Interviewer: This site on DNA polymerase V mixes aromatic rings with acidic and basic side chains, across helices and loops. A binder has to cover the rings while compensating polar groups for the water they lose.

The target sequence is: MPRHYEIDSARRASIKREPNGRQTVTTEAFVSQLALINFHWSCRQANQWIETYVTVFKDISTQEGENRTFMLFNPNGGR

The starting minibinder, of 92 residues, is: SSEARIERAARRIVRLLERDGNDSPRFRRRLMRLIERAIEVLDAAANDPDLSEYLQNIFRDYRNDFREKKRQLARGRLNYRGLKALAMLFVD

Predicted complex (target, then binder):
């Protein structure tokens, strides 16, 4: 079982920095990074973790479903 | 172990932030010492040859995060909620 800092490291690895400086994480990218360390979450599990442990974010998704797009607000990727 | 030392350092930060909301000079000095200890133990873990490169890199990245928190505290601009969230990554 990965520790919380391993899970958060996978989330940080999934951050996309846009040309305007905005940082986003998609649920699918986060799940993919977790799979690289053999931790296999569903999108729902990944979303619950972000909503529990990332202190400042905004869901900016344009579509329904479990693959969310979260905008992050600080240089620590939402901390 | 390196991981146990990191957890203890992080737990001390969390306990201080939960115990007292009074943002006094004494509180800030105590918090600074705890952040410096967290940096020290994460740096040691990042250079610990008994840990995998994967863990060394993770602990190096978080050492840098705590260094930024130290700078923010020195400038009077630290968000204590953000620091607590960071420390909680290392606490069960």

How do they meet?

Designer: Every structure and outcome here is computed, and none is measured. The binder mainly uses helices 3 and 4. Its F59, Y62, L89 and F90 surround target Y5, its Y54 and I58 rest against target E6, and its D65 forms a salt bridge with target R12.

Interviewer: We compare each step with the current lead, initially the starting design. What do the binder mutations D61E and L86H do?

Designer: The pair ranks lower. On helix 3, the longer E61 reaches target R12 for a salt bridge, while position 86 on helix 4 goes from grazing target R79 to grazing R12. These contacts don't explain the decline.

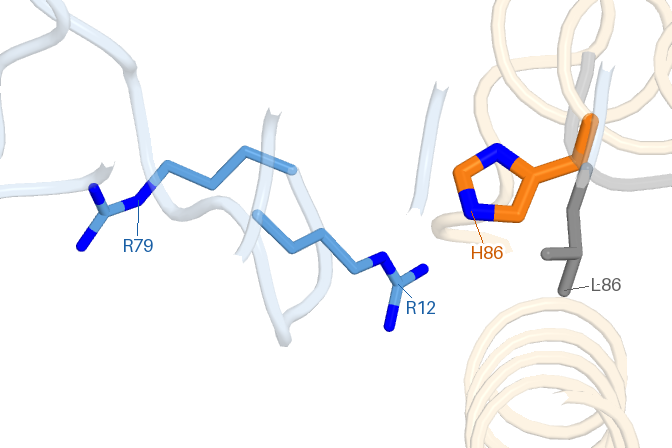
L86H near target R12 and R79, with the old side chain gray, the new one orange and target residues blue. These views use one predicted model apiece and draw its polar contacts as dashes; some don't hold up in repeat predictions, and the text doesn't count them.

Interviewer: What about L55V, D65L, F90A and D92P?

Designer: Predicted binding is far weaker, and no reliable bound arrangement emerges. Leucine cannot make D65's salt bridge to target R12, and alanine lacks the ring that F90 sets against target Y5. Either loss could matter, though the other mutations may contribute.

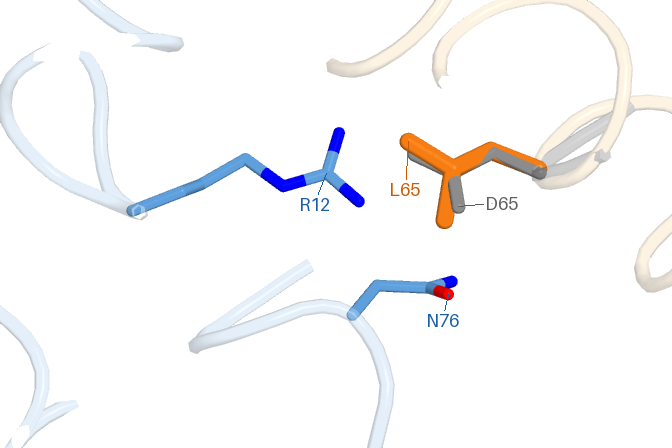
D65L laid onto the earlier design's pose, with target R12 and N76.

Interviewer: How do I58T and A85Y fare?

Designer: They underperform in silico. Y85 on helix 4 gains a hydrogen bond to target D8 and packs against target Y53 and R79. On helix 3, however, the smaller T58 loses close contact with target E6 and S9, and binder Y54 lets go of E6. Those losses may outweigh the gains.

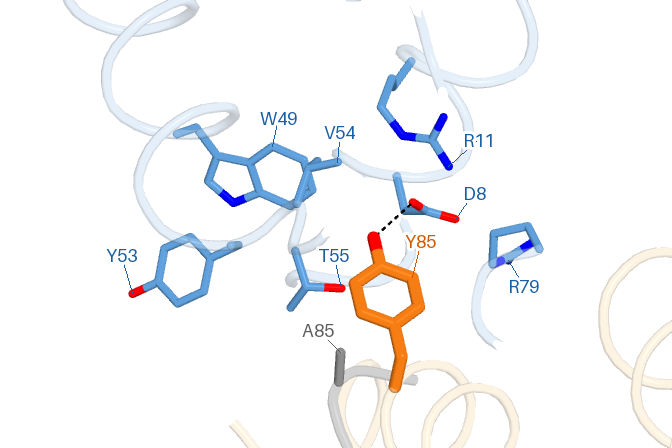
A85Y among target D8, Y53, T55 and R79.

Interviewer: And L89F with F90S, both on helix 4?

Designer: Predicted affinity decreases. F89 still lies against target H4 and D8 and makes a backbone hydrogen bond with target Y5, but S90 hardly reaches Y5. A small polar residue probably covers that ring less well than phenylalanine.

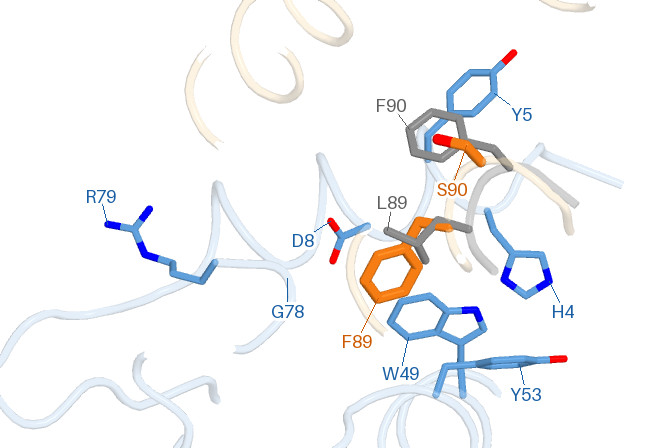
L89F and F90S with target H4, Y5, D8 and W49.

Interviewer: What happens with Y62N and K69Y on helix 3?

Designer: This variant ranks higher and becomes the current lead. It gives up Y62's packing against target Y5 and R12, its hydrogen bond to target D8, and K69's bond to the target R79 backbone. Meanwhile, binder I58 settles against target Y5, and binder L89 against target W49. A smaller residue at 62 may let others fit closer, although its effect isn't isolated.

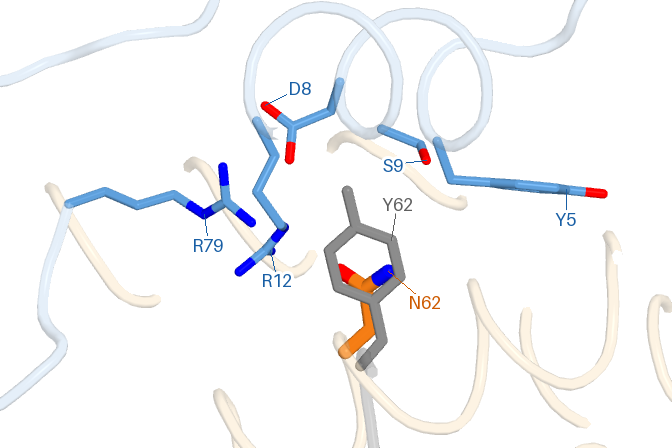
Y62N with target Y5, D8, S9 and R12.

Interviewer: Does adding E3L and R77E change anything?

Designer: The ranking is about level, so neither is kept. Position 3 on helix 1 only brushes target Y5 before and after, and loop position 77 has no lasting target contact in either form. Binder L89 loses a backbone hydrogen bond to target Y5 at no evident cost.

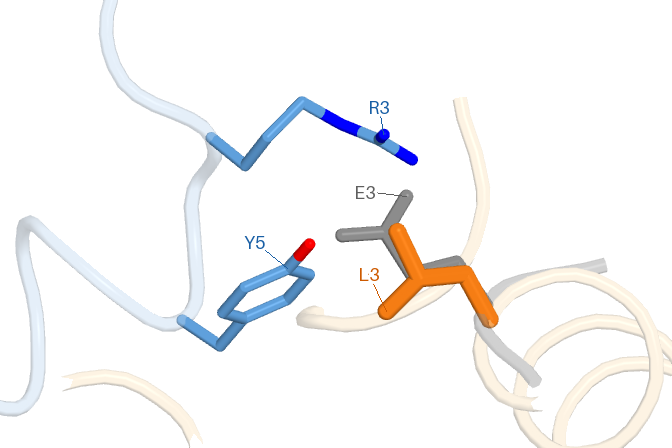
E3L near target R3 and Y5.

Interviewer: What comes of E68Q, A85S, L86H and M88L?

Designer: Together they are predicted to boost binding, and all carry forward. Serine adds a hydroxyl at 85 that bonds to the target Y53 backbone, a plausible source of the gain. The other positions keep similar contacts, with H86 lying against target R79 as leucine does.

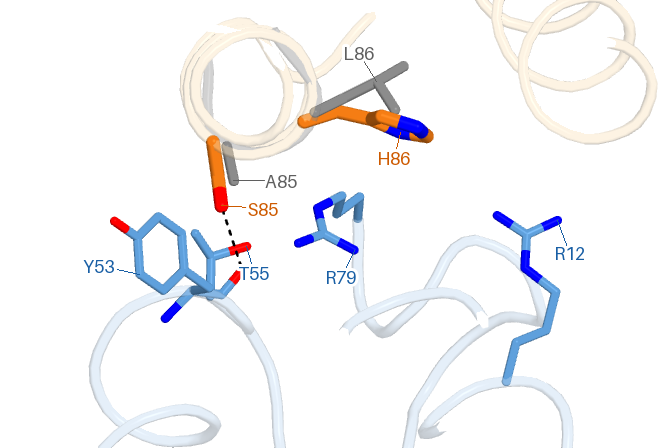
A85S and L86H with target R12, Y53, T55 and R79.

Interviewer: How about Y54K, I58H, L88Y and D92Q?

Designer: That set ranks far lower, and the complex cannot be modelled with confidence. In the current lead, Y54 hydrogen-bonds to target E6, I58 fits against target Y5, E6 and S9, and D92 pairs with target R3. Disturbing all these together may be too much.

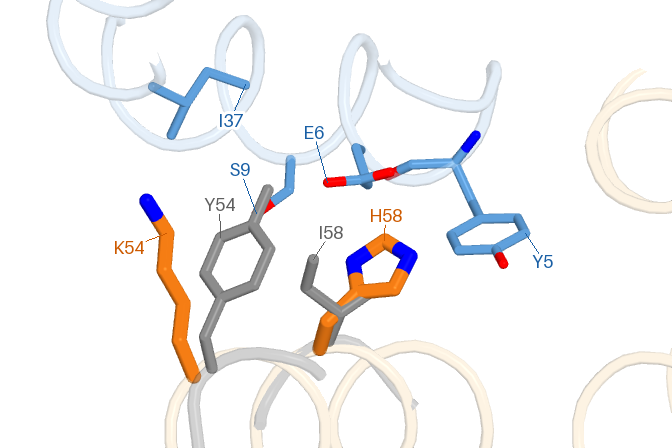
I58H and Y54K laid onto the earlier design's pose, with target Y5, E6, S9 and I37.

Interviewer: And I58M with F90D?

Designer: Predicted affinity decreases sharply, leaving the binder's placement uncertain. Both original residues touch target Y5. Aspartate would put a charge against that ring, and methionine replaces a compact branched shape with a flexible chain, so either could be responsible.

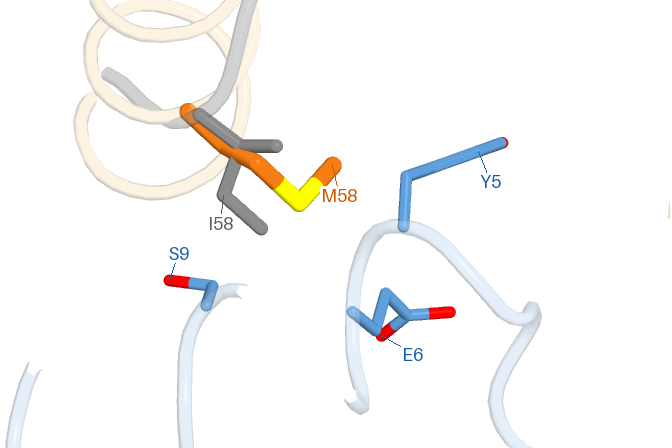
I58M laid onto the earlier design's pose, with target Y5, E6 and S9.

Interviewer: What do E7N, F59M, D65L and H86D do?

Designer: They underperform by a wide margin in silico. M59 maintains contact with target Y5, and D86 gains a salt bridge to target R79. But L65 loses the bridge to target R12, which suggests that a charge pair elsewhere may not replace this one.

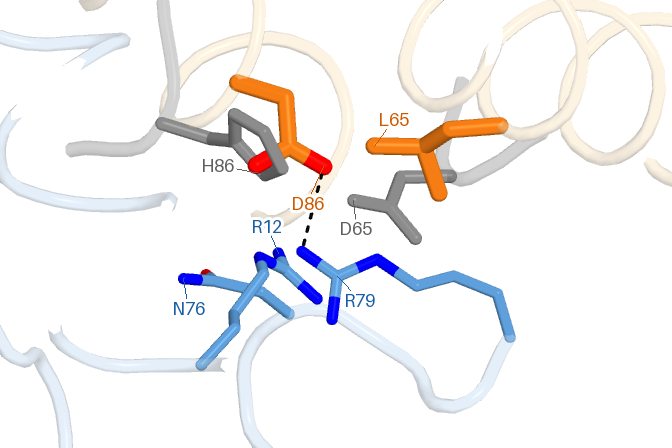
D65L and H86D with target R12, N76 and R79.

Interviewer: N62Y and H86L restore two starting residues. What follows?

Designer: Predicted binding is much weaker. Y62 makes extensive contacts, including a hydrogen bond to target D8, but helix 4 loosens. Binder L86 scarcely meets target R79, binder S85 loses its bond to target Y53, and binder L89 leaves target W49 and Y53. The tyrosine may gain its contacts at that helix's expense, though H86L could also be the cause.

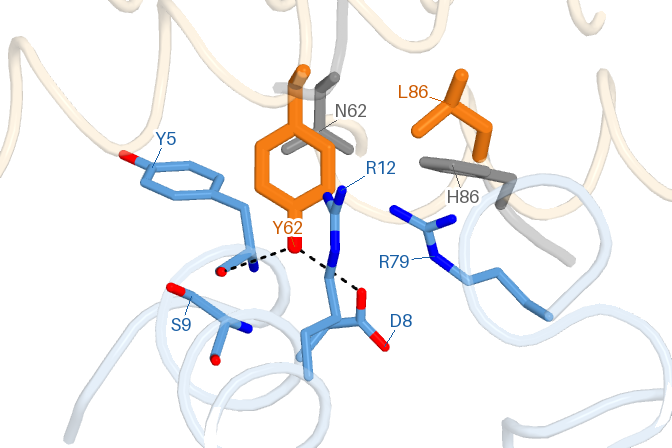
N62Y and H86L with target Y5, D8, R12 and R79.

Interviewer: Where do S85H, H86Y, L89F and D92Y land?

Designer: They rank lower than the current lead. F89 keeps leucine's packing partners, but H85 loses the bond to the target Y53 backbone, Y86 leaves target R79, and Y92 trades a salt bridge with target R3 for a backbone hydrogen bond. New salt bridges from helix 3 apparently don't compensate.

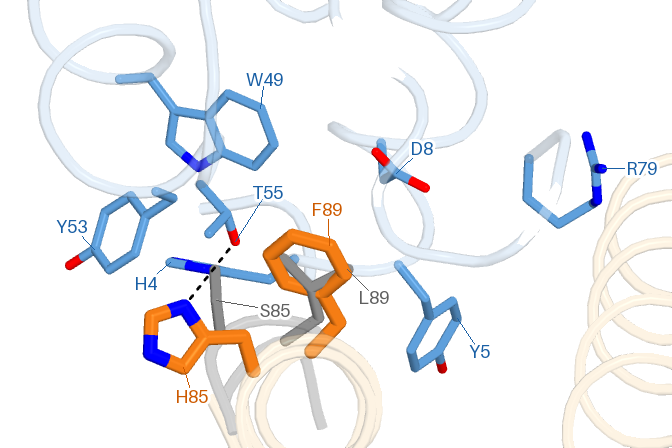
L89F and S85H with target H4, Y5, W49, Y53 and T55.

Interviewer: What about Q72A and G82D?

Designer: Predicted affinity increases, making this the current lead. Where glycine has no side chain to offer, D82 on helix 4 hydrogen-bonds to target T55 and rests against target V56. A72 sits lightly by target N76, which gains a backbone hydrogen bond from binder R77. The benefit plausibly comes from engaging these target loops.

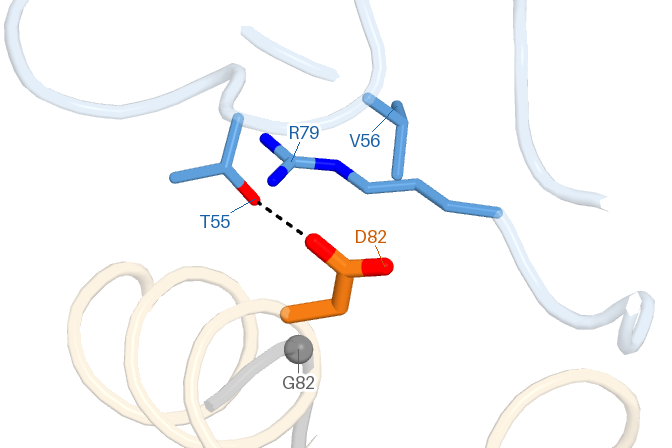
G82D with target T55, V56 and R79.

Interviewer: How do Y54H and D65A on helix 3 compare?

Designer: They are predicted to diminish binding greatly. H54 preserves a hydrogen bond to target E6 but no longer packs against it. A65 loses the salt bridge to target R12, and binder D61 also slips off that arginine. Removing the acid is a likely contributor.

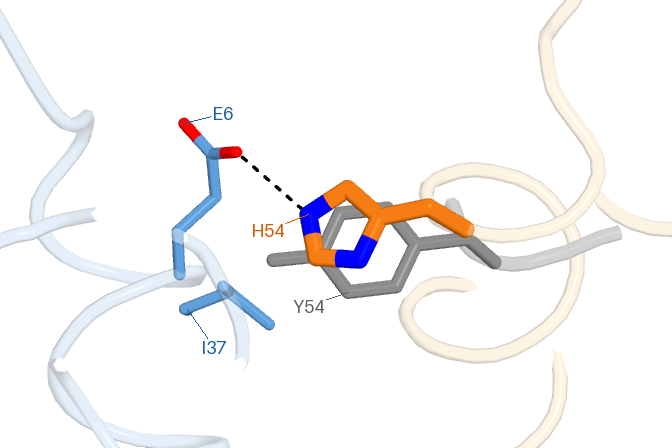
Y54H with target E6 and I37.

Interviewer: And Y54N, I58Y, F59Y and R81Q?

Designer: The variant ranks far lower, with no dependable model of the complex. Three mutations reshape the patch facing target Y5 and E6, shrinking position 54 while enlarging 58 and 59, which could spoil the fit. R81Q also changes a residue that lies against target T55.

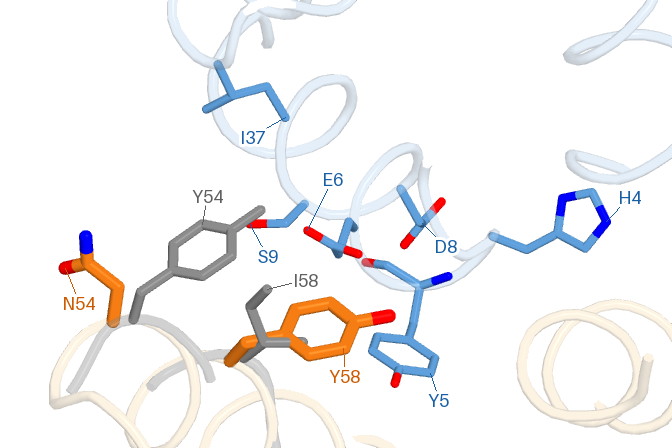
I58Y and Y54N laid onto the earlier design's pose, with target Y5, E6, S9 and I37.

Interviewer: What is the effect of G21Q and Y69E?

Designer: The pair outperforms the current lead in silico and is kept. Loop residue Q21 has no stable target contact. E69 only skims target R79, although an acid near that arginine may be favorable. Elsewhere, binder D61 gains a salt bridge to target R12, while binder A72 and S85 pack against target N76 and Y53, respectively, so the effect may be indirect.

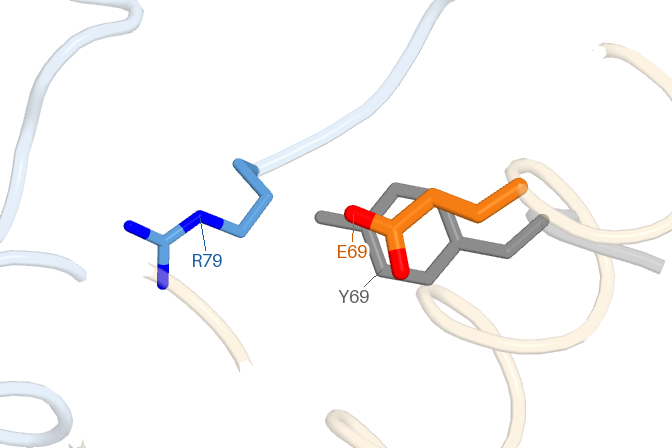
Y69E near target R79.

Interviewer: What happens with I58F and R77Y?

Designer: Predicted binding is far weaker, and the binder finds no convincing position. A phenyl ring may be too bulky for the space I58 fills beside target Y5, E6 and S9. R77Y could also disturb the binder loop that bonds to target N76.

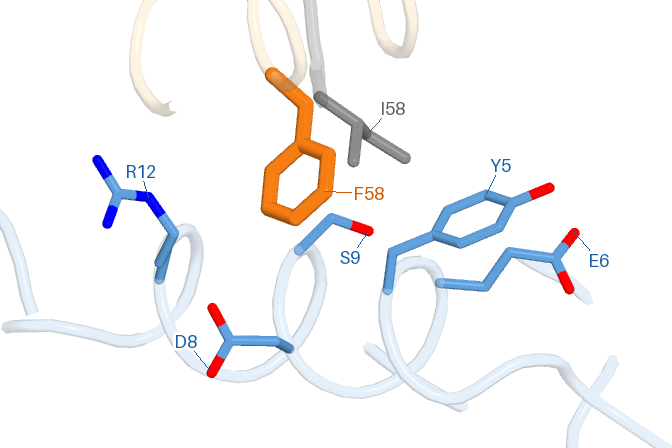
I58F with target Y5, E6, D8, S9 and R12.

Interviewer: How about A72M and F90Y?

Designer: This step underperforms in silico. Both positions keep their partners, target N76 and Y5 respectively. However, contacts around N76 rearrange, and binder S85 loses its packing against target Y53 and a hydrogen bond to target T55. The larger side chains may shift helix 4.

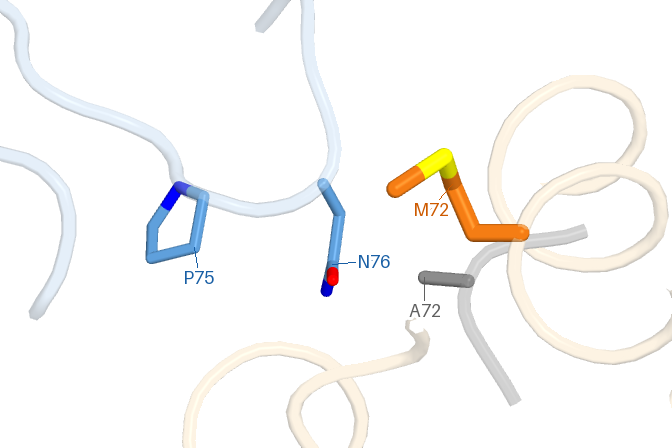
A72M with target P75 and N76.

Interviewer: And D65W with L88I?

Designer: Predicted affinity decreases steeply. I88 stays against target Y53, and W65 lies against target R12 and R79, but the salt bridges from binder positions 61 and 65 to R12 both disappear. Aromatic packing seems a poor substitute for charge pairing here.

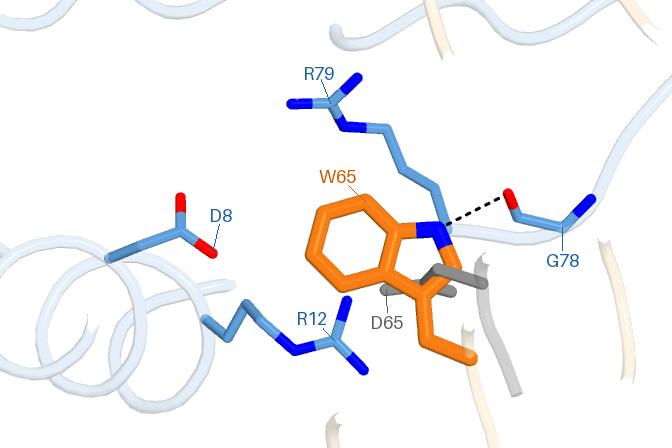
D65W with target D8, R12, G78 and R79.

Interviewer: Which design is best overall?

Designer: The one carrying G21Q, Y62N, E68Q, K69E, Q72A, G82D, A85S, L86H and M88L. It ranks far higher than the start, and its interface is predicted with confidence.

Its sequence is: SSEARIERAARRIVRLLERDQNDSPRFRRRLMRLIERAIEVLDAAANDPDLSEYLQNIFRDNRNDFRQEKRALARGRLNYRDLKSHALLFVD

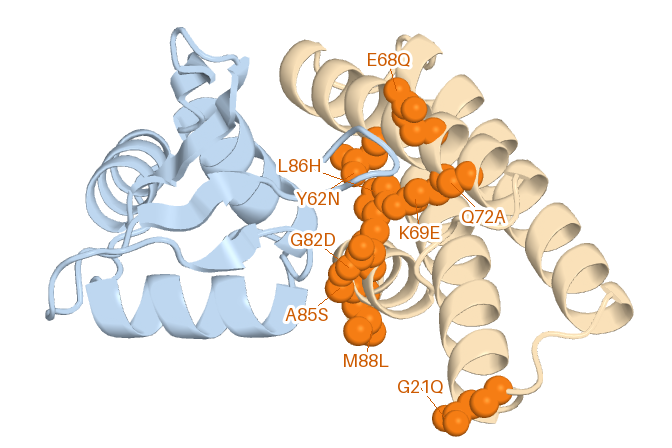
The whole final complex, with the target pale blue, the binder pale orange and side chains that differ from the start as orange spheres.

Interviewer: So what does this target want from a binder?

Designer: The predictions favor a hydrophobic patch around target Y5, built from binder I58, F59, L89 and F90, with binder Y54 bonding to target E6. They also favor acids at binder 61 and 65 facing target R12. Along helix 4, they favor small hydrogen-bonding side chains, D82 for target T55 and S85 for target Y53 and T55, with H86 against target R79.

Since mutations always come in groups, individual preferences are inferences. Still, every variant replacing binder Y54, I58, D65, L89 or F90 ranks lower. The predictions therefore favor keeping those residues, and avoiding rings at 58, an uncharged residue at 65, and bulk at 62 or 85, even where a larger side chain makes more contacts of its own.